# Editing a nanobody against gamma-glutamylcyclotransferase

The target is gamma-glutamylcyclotransferase from Sphingomonadales: MTDTLLFACGTLTLEKVHVALFGRVLDYEEDALPGYTARTVLLEDQEILSTTGSATHLSMVPSDAPGAAVQGRVMHLTEAELTRMDPHQSEHHRRTRVTLASGREAWAYLGG

The starting nanobody, numbered sequentially along its chain: EVQLVESGGGLVQAGGSLRLSCVASGIILSEVSTAWYRQPPGNERDWVATIVLEYTFYADSVKGRFTVSRDNAKNTLYLQMNSLEPEDTATYYCWDNDRDIWGQGTLVTVSS

Predicted complex (target, then binder):
């Protein structure tokens, strides 16, 4: 099956989070998401919190500023792994298709 | 304390060229999304160009004439402006998208 792509910044890019959630470190490339900015939010997921020791993570939200972009990582995972990730997001984040700065289509969990 | 300091502005005749610099301190430019904006006299700030990673984005009004670049060793953002027009007259600002921090600006005046 085709690789599934997930763009994220902050906590979801950490190797220890990948190991905790998937039992492996995901391959990635650096990329960016235009039209968004990152803001710090409180993390409510207990598994990620216990893995990182951090109660905060970055949420990507739409920006009113033209030319805004978030630097992050596009990670390669399976559809099953992506489905495994969904419960670790707050109910205020939606899995959304986005077009990255590279031109690639990917999933992202977006706030707002 | 994050600072962004623009320089290189001045008076130039239409058709001419100018290179602006934005020297950053307190941040590492290669790790953030940065942009140039400009504020024409009596108007709102308009987006000009963004650089994130190796990706660059431009407002339609400047495409093909302006080039944004970054020198990581000097922690400096550049804006090369070619084929300048009187409508390019503005105070030019560099902007750190992640922290919403602006420089003090450098004035560019393009005469006919």
């Amino acid at each position: 099956m085709t690789d599934t792509l997930l763009f994220a910044c902050g906590t979801l890019t950490l190797e220890k989070v990948h190991v905790a959630l998937f039992g492996r470190v995901l391959d990635y490339e650096e990329d960016a998401l235009p039209g968004y900015t990152a803001r710090t939010v409180l993390l409510e997921d207990q598994e990620i919190l216990s893995t990182t020791g951090s109660a905060t993570h970055l949420s990507m939200v739409p920006s009113d500023a033209p030319g805004a972009a978030v630097q992050g990582r596009v990670m390669h995972l399976t559809e099953a792994e992506l489905t495994r990730m969904d419960p670790h997001q707050s109910e205020h984040h939606r899995r959304t298709r986005v077009t990255l700065a590279s031109g690639r289509e990917a999933w992202a969990y977006l706030g707002g | 304390e994050v600072q962004l300091v623009e320089s290189g502005g001045g008076l130039v005749q239409a058709g001419g060229s100018l290179r602006l610099s934005c020297v950053a301190s307190g941040i590492i430019l290669s790790e953030v999304s940065t942009a140039w904006y400009r504020q024409p006299p009596g108007n709102e700030r308009d987006w000009v160009a963004t650089i994130v990673l190796e990706y660059t984005f431009y407002a339609d009004s400047v495409k093909g004439r302006f080039t944004v670049s970054r020198d990581n060793a000097k922690n400096t953002l550049y804006l090369q402006m070619n084929s300048l027009e009187p409508e390019d007259t503005a105070t030019y600002y560099c902007w750190d998208n992640d922290r919403d921090i602006w420089g003090q600006g450098t004035l560019v005046t393009v005469s006919s």

Every structure and every effect on binding described here comes from computation, not experiment.

## Round 1: E to K at position 31, L to G at 53, F to I at 57

The binder's E31 (CDR1) grazes target Q71. In CDR2, L53 packs against target E30, D31 and Q71, and F57 against target P34 and A101. What follows from reversing a charge and trimming two side chains?

Result: Predicted binding is greatly reduced, with no reliable pose. Lost hydrophobic packing may contribute. The starting design remains the current lead.

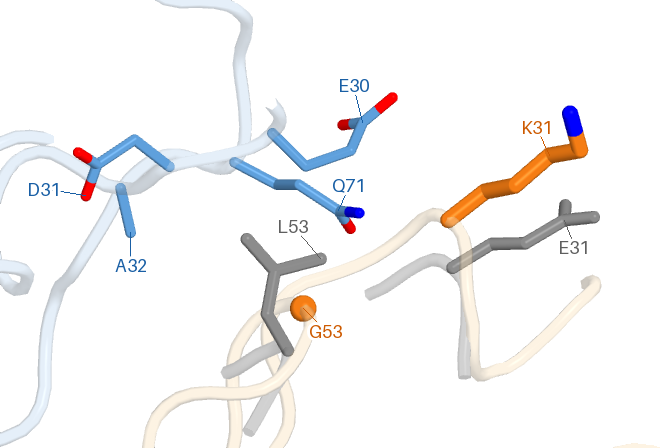
L to G at 53 and E to K at 31 near target E30, D31 and Q71, with old side chains gray, new ones orange and target residues blue. These views use one predicted model apiece and draw its polar contacts as dashes; the text counts only contacts that most of the models share.

## Round 2: Y to L at position 55, N to D at 97

Y55 (CDR2) rests on target A101 and S102. N97 (CDR3) touches target A68 and hydrogen-bonds to the A69 backbone. Can leucine and aspartate stand in?

Result: Predicted binding is sharply reduced, and placement becomes uncertain. Leucine lacks a flat ring and aspartate cannot donate a side-chain hydrogen bond; either could matter.

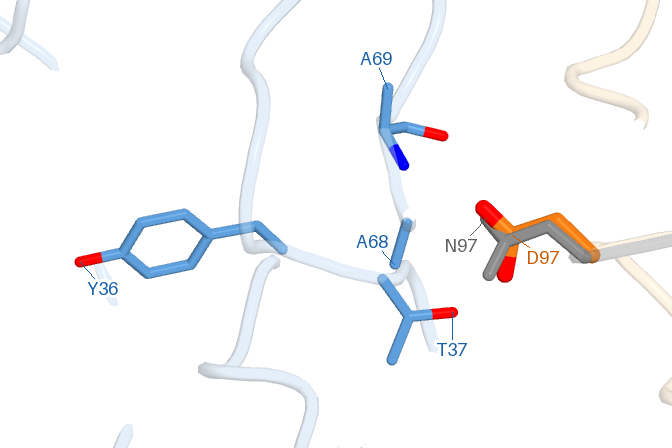
N to D at 97, overlaid on the earlier pose near target A68 and A69.

## Round 3: T to Y at position 50, L to S at 53, D to T at 98

T50 (CDR2) packs on target G67 and bonds to its backbone, L53 lies against target E30, D31 and Q71, and D98 (CDR3) skims target A69. How does redistributing bulk play out?

Result: Predicted binding is much reduced, without a dependable pose. A tyrosine may not fit where threonine sits so near the target backbone.

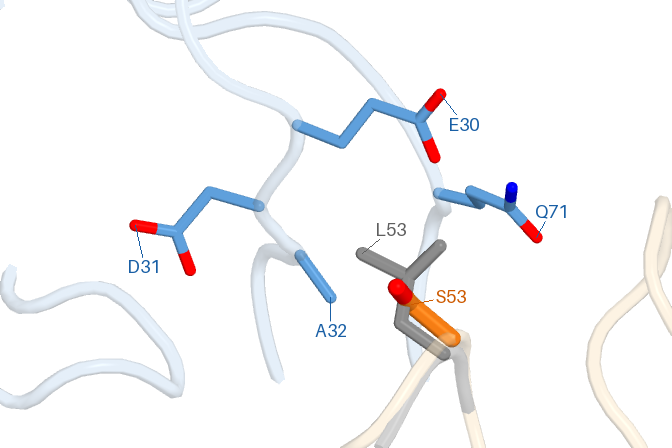
L to S at 53, overlaid on the earlier pose near target E30, D31 and Q71.

## Round 4: S to Y at position 30, W to N at 95, D to S at 98

S30 (CDR1) brushes target Q71, W95 (CDR3) covers target A65 and A68, and D98 lightly meets target A69. What if CDR1 gains a ring while CDR3 loses one?

Result: No convincing complex emerges, and predicted binding is greatly reduced. One possible cause is that asparagine cannot supply tryptophan's broad nonpolar surface.

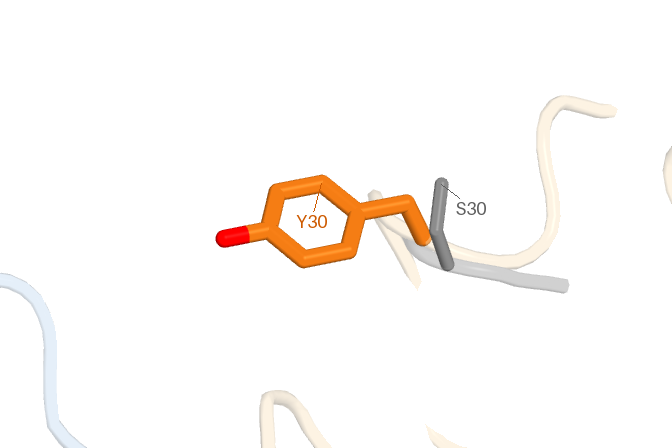
S to Y at 30, with no target residue close enough to draw.

## Round 5: S to E at position 33, Y to N at 55

S33 (CDR1) hydrogen-bonds to the backbone of target A69, while Y55 packs on target A101 and S102. Do these sites suit an acid and an amide?

Result: Predicted binding is strongly reduced and the pose is unresolved. Glutamate may crowd the target backbone, while asparagine gives up the ring's packing.

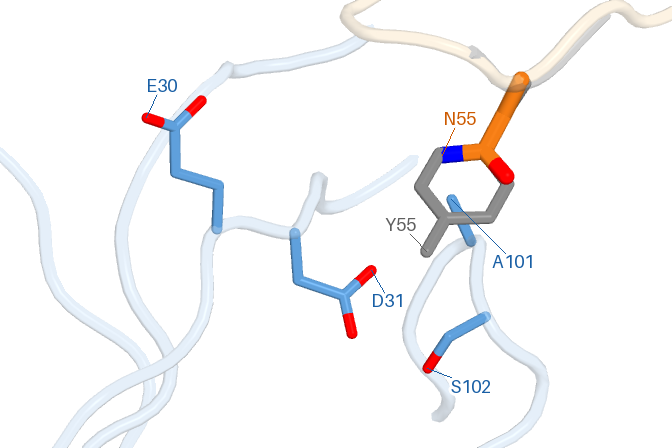
Y to N at 55, overlaid on the earlier pose near target A101 and S102.

## Round 6: L to G at position 53, Y to F at 55, D to Q at 98

L53 contacts target E30, D31 and Q71, Y55 meets target A101 and S102, and D98 hardly reaches target A69. What comes of removing a side chain, a hydroxyl and a charge?

Result: Predicted binding is improved, and this becomes the current lead. G53 only grazes target Q71, F55 adds target D31 to its contacts, and Q98 packs on target A38. Binder S30, V52 and N97 gain contacts with target Q71, A69 and Y36 respectively, while framework Y37 loses its bond to target P66.

Less bulk may let CDR2 settle differently, though no edit can be credited alone. Glycine at 53 also appeared in round 1, so its companions evidently matter.

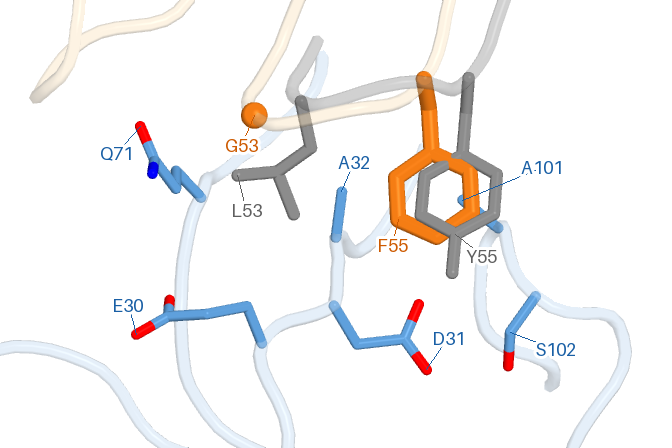
Y to F at 55 and L to G at 53 near target D31, Q71, A101 and S102.

## Round 7: S to V at position 33, G to W at 53, F to L at 55

S33 bonds to target A69, G53 skims target Q71, and F55 lies on target D31, A101 and S102. Will a different set of hydrophobic side chains fit?

Result: Predicted binding is greatly reduced, with no trustworthy pose. Valine and tryptophan may crowd close approaches, and leucine again removes the ring at 55.

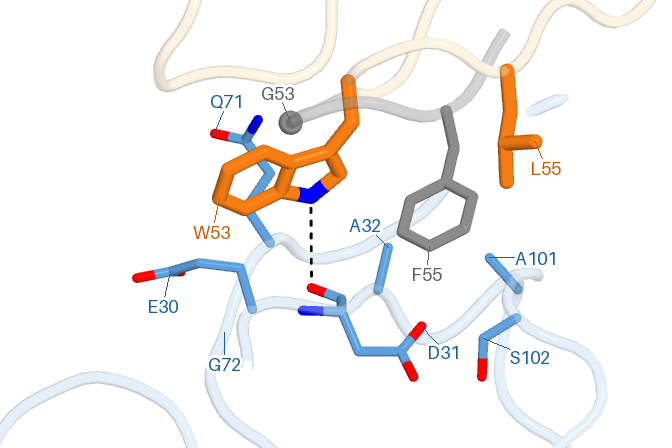
F to L at 55 and G to W at 53 near target D31, Q71 and A101.

## Round 8: E to K at position 54, N to Y at 97

E54 (CDR2) has no steady target contact. N97 hydrogen-bonds to target Y36, T37 and A69 and packs on A68. How do a charge reversal and a ring in place of that network fare?

Result: Predicted binding is improved, so both edits join the current lead. Y97 spreads over target T37, A65, G67 and A68 and bonds to the P66 backbone. K54 just reaches target E30. Binder F55 gains target A32, while F57 loses target A101.

Small target residues plausibly offer a ring an open surface, and lysine may suit the acidic neighborhood. The two contributions cannot be separated.

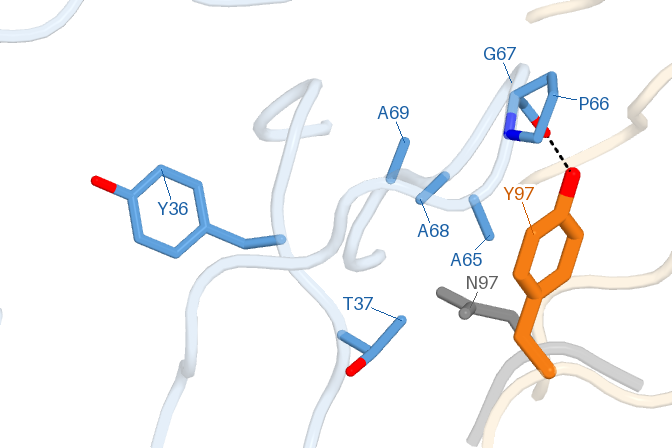
N to Y at 97 near target T37 and A65 to A69.

## Round 9: S to Y at position 33, F to N at 55

S33 bonds to the target's A69 backbone, and F55 covers target D31, A32, A101 and S102. Can the ring move from one site to the other?

Result: The binder has no clear placement, and predicted binding is far reduced. Crowding at 33 and lost packing at 55 are both plausible.

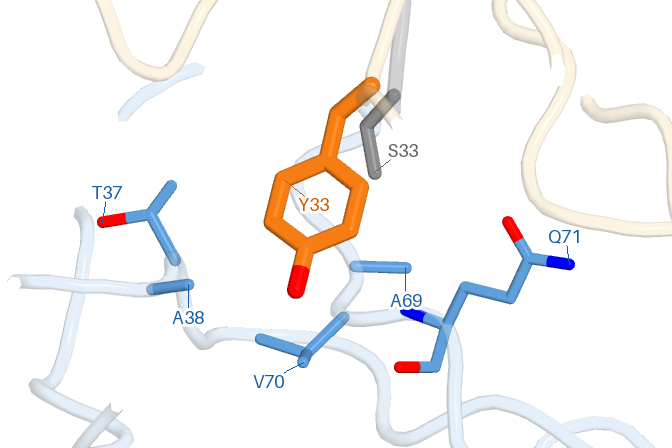
S to Y at 33, overlaid on the earlier pose near target A69 and Q71.

## Round 10: T to L at position 50, Y to L at 97

T50 bonds to target G67, and Y97 lies along the same target loop, bonding to P66. What do two leucines do here?

Result: Predicted binding is sharply reduced, leaving the pose in doubt. Leucine has no hydroxyl, so both side-chain bonds to this loop are presumably forfeited.

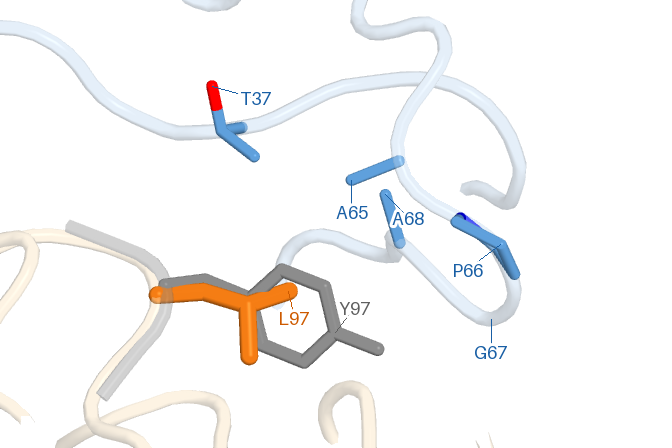
Y to L at 97, overlaid on the earlier pose near target T37 and A65 to A68.

## Round 11: S to Y at position 33, Q to F at 98

S33 bonds to target A69 and Q98 rests on target A38. Would aromatic rings extend these contacts?

Result: Predicted binding is heavily reduced, with no settled pose. Tyrosine at 33 is shared with round 9, suggesting limited room there, so phenylalanine's own effect stays unknown.

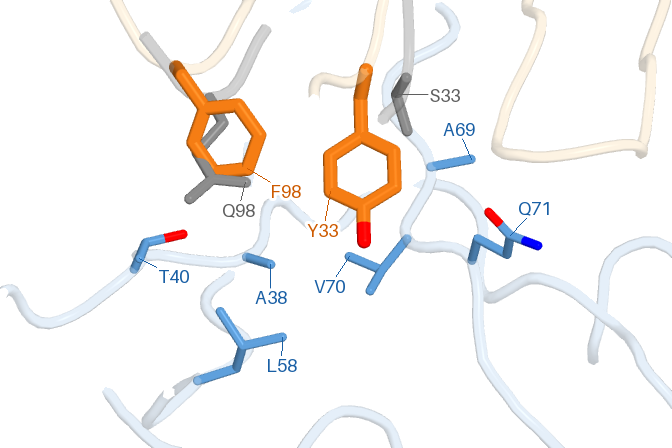
S to Y at 33 and Q to F at 98 near target A38, L58 and A69.

## Round 12: S to K at position 33, F to Y at 55, Y to P at 97

S33 bonds to target A69, F55 spans target D31, A32, A101 and S102, and Y97 covers target T37 and the loop around G67. How are lysine, a restored hydroxyl and proline received?

Result: Predicted binding is greatly reduced and no credible pose appears. Lysine may be too long, and proline both removes the aromatic surface and constrains CDR3.

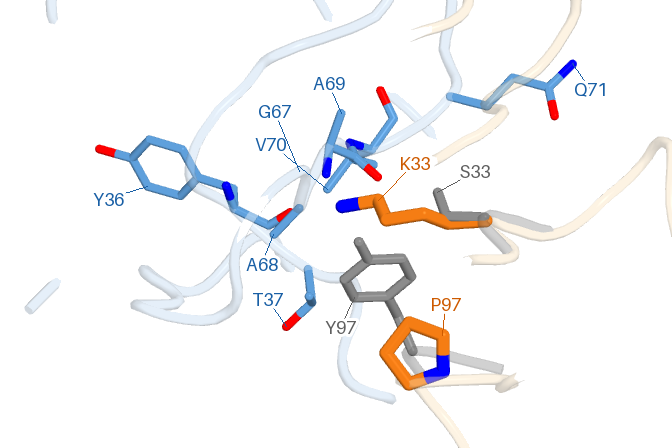
Y to P at 97 and S to K at 33, overlaid on the earlier pose near target T37, A68 and A69.

## Round 13: S to T at position 30, V to G at 52, Y to F at 97

The S30 backbone bonds to target Q71, V52 (CDR2) packs on target A32, A69 and Q71, and Y97 bonds to target P66. Are these modest changes in size tolerated?

Result: Predicted binding is much reduced, with an uncertain pose. Phenylalanine lacks the hydroxyl that probably bonds to target P66, but a second consecutive glycine could also loosen CDR2.

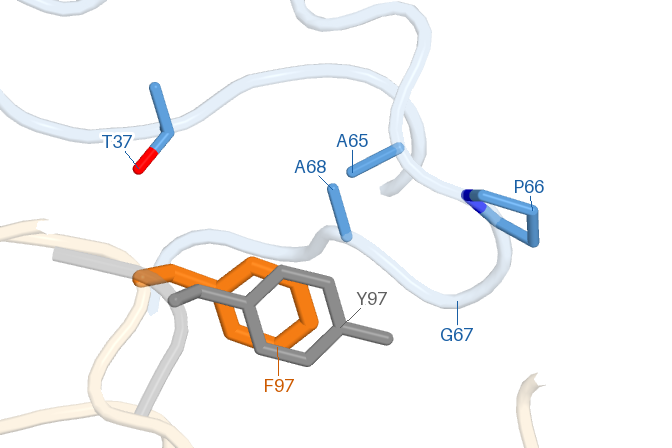
Y to F at 97 near target T37 and A65 to A68.

## Round 14: F to Y at position 55, Y to K at 97

F55 packs on target D31, A32, A101 and S102, and Y97 on target T37, A65, G67 and A68. Can more polar side chains serve?

Result: Predicted binding is strongly reduced, and the model cannot place the binder reliably. Flexible, charged lysine seems a poor substitute for a ring on this uncharged patch.

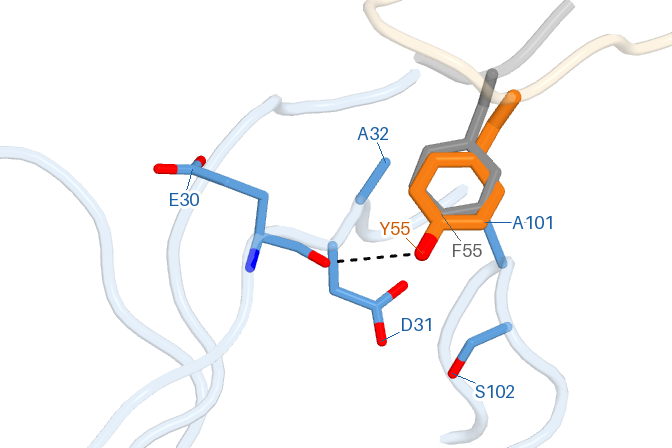
F to Y at 55 near target D31, A32, A101 and S102.

## Round 15: G to T at position 53, F to Y at 55

G53 lightly touches target Q71, and F55 sits against target D31, A32, A101 and S102. What do a small side chain and a hydroxyl change?

Result: Predicted binding is greatly reduced, although a pose holds. T53 packs on target Q71, Y55 keeps all its predecessor's contacts but A32, and Y97 gains a bond to target G67. These contacts do not explain so large a drop.

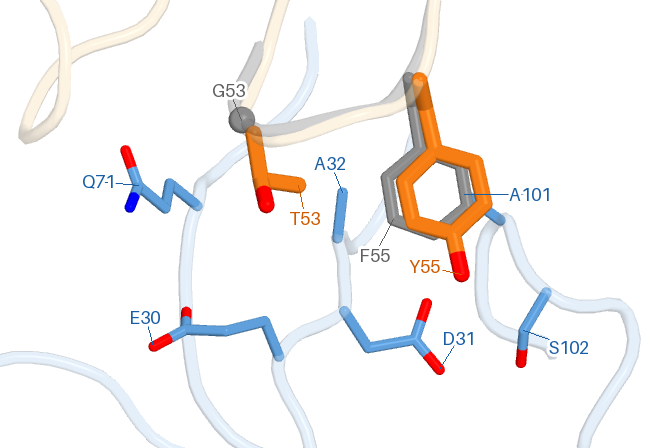
F to Y at 55 and G to T at 53 near target D31, A32, Q71 and A101.

## Round 16: G to F at position 53, Y to N at 97

G53 barely reaches target Q71, while Y97 stretches across target T37 and the P66 loop. What if the ring sits in CDR2 instead?

Result: Predicted binding is sharply reduced. F53 packs on target E30, D31 and Q71, but N97 holds only target A68 and the A69 backbone, and V52 loses target A69. The new packing apparently cannot offset these losses, or may itself obstruct CDR2.

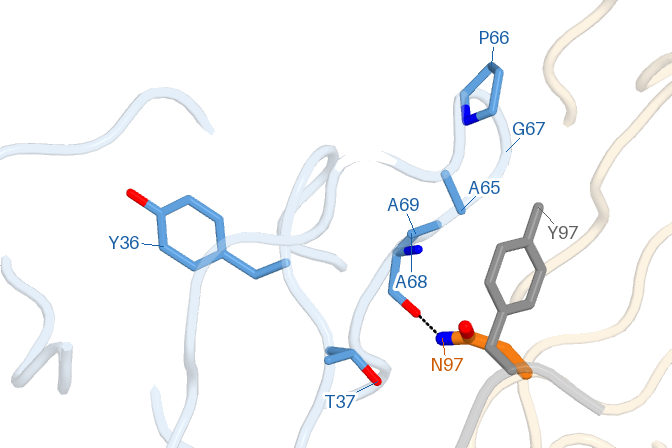
Y to N at 97 near target T37 and A65 to A69.

## Round 17: S to L at position 30, V to N at 52, G to Q at 53

S30, V52 and G53 all meet target Q71, and V52 also touches target A32 and A69. Do a leucine and two amides suit this cluster?

Result: Predicted binding is far reduced, with no firm pose. Asparagine may sit poorly against the target's alanines, and the larger neighbors may add crowding.

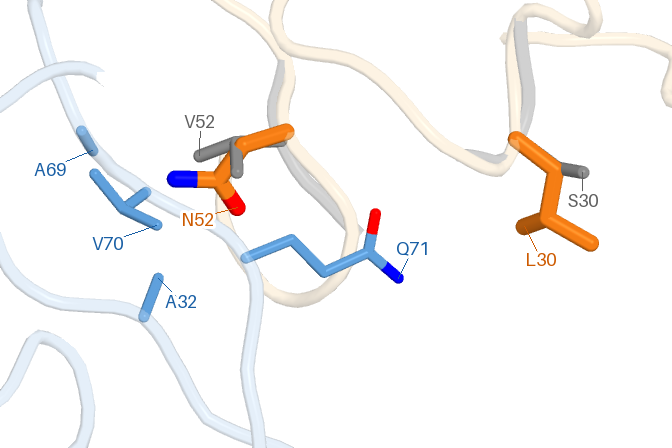
V to N at 52 and S to L at 30, overlaid on the earlier pose near target A32, A69 and Q71.

## Round 18: S to A at position 33, V to A at 52, W to Y at 95

S33 bonds to target A69, V52 packs on target A32, A69 and Q71, and W95 touches target A65. What happens when all three shrink?

Result: Predicted binding is improved, and all three edits enter the current lead. Both alanines only graze the target, and Y95 has no steady contact. The G53 backbone now bonds to target Q71, Y37 regains its bond to target P66, and F57 returns to target A101, while F55 loses target A32.

Smaller side chains may allow a closer fit. Serine's hydrogen bond proves dispensable here, which suggests that size was the difficulty with earlier replacements at 33.

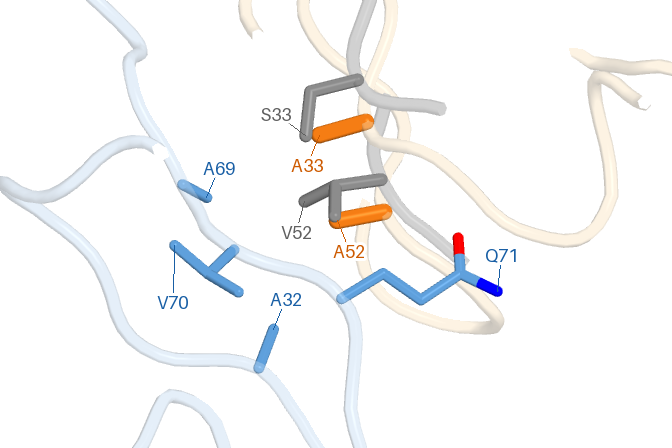
V to A at 52 and S to A at 33 near target A32, A69 and Q71.

## What this target wants

The best design combines rounds 6, 8 and 18, with a confidently modelled interface and predicted binding greatly improved over the start: EVQLVESGGGLVQAGGSLRLSCVASGIILSEVATAWYRQPPGNERDWVATIAGKFTFYADSVKGRFTVSRDNAKNTLYLQMNSLEPEDTATYYCYDYQRDIWGQGTLVTVSS

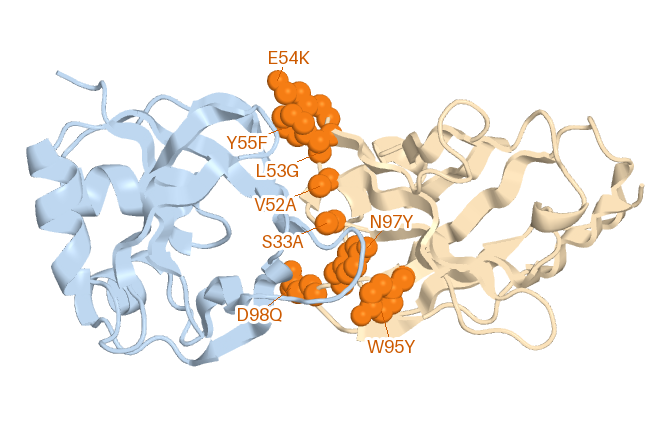
The final complex, with the target pale blue, the binder pale orange and side chains that differ from the start as orange spheres.

The predictions favor a binder that holds the target's A65 to A68 loop through packing and bonds to its backbone. Binder Y97 supplies both a ring and a hydroxyl, supported by T50 and framework residues Y37 and W47. Target Q71 is a second anchor, bonding to the backbones of binder S30 and G53 and to framework R70.

Around target A32, A69 and Q71, the predictions favor small residues: alanine at binder positions 33 and 52, and glycine at 53. Phenylalanines at 55 and 57 cover target A101, with F55 also reaching target D31 and S102, while binder Q98 packs on target A38 and L58. The best design also carries lysine at 54 and keeps a ring at 95.

The predictions disfavor side chains larger than serine at 33, non-aromatic residues at 55, and replacing T50 or Y97. Because every round combines edits, these preferences are inferred from patterns, and none is an isolated effect.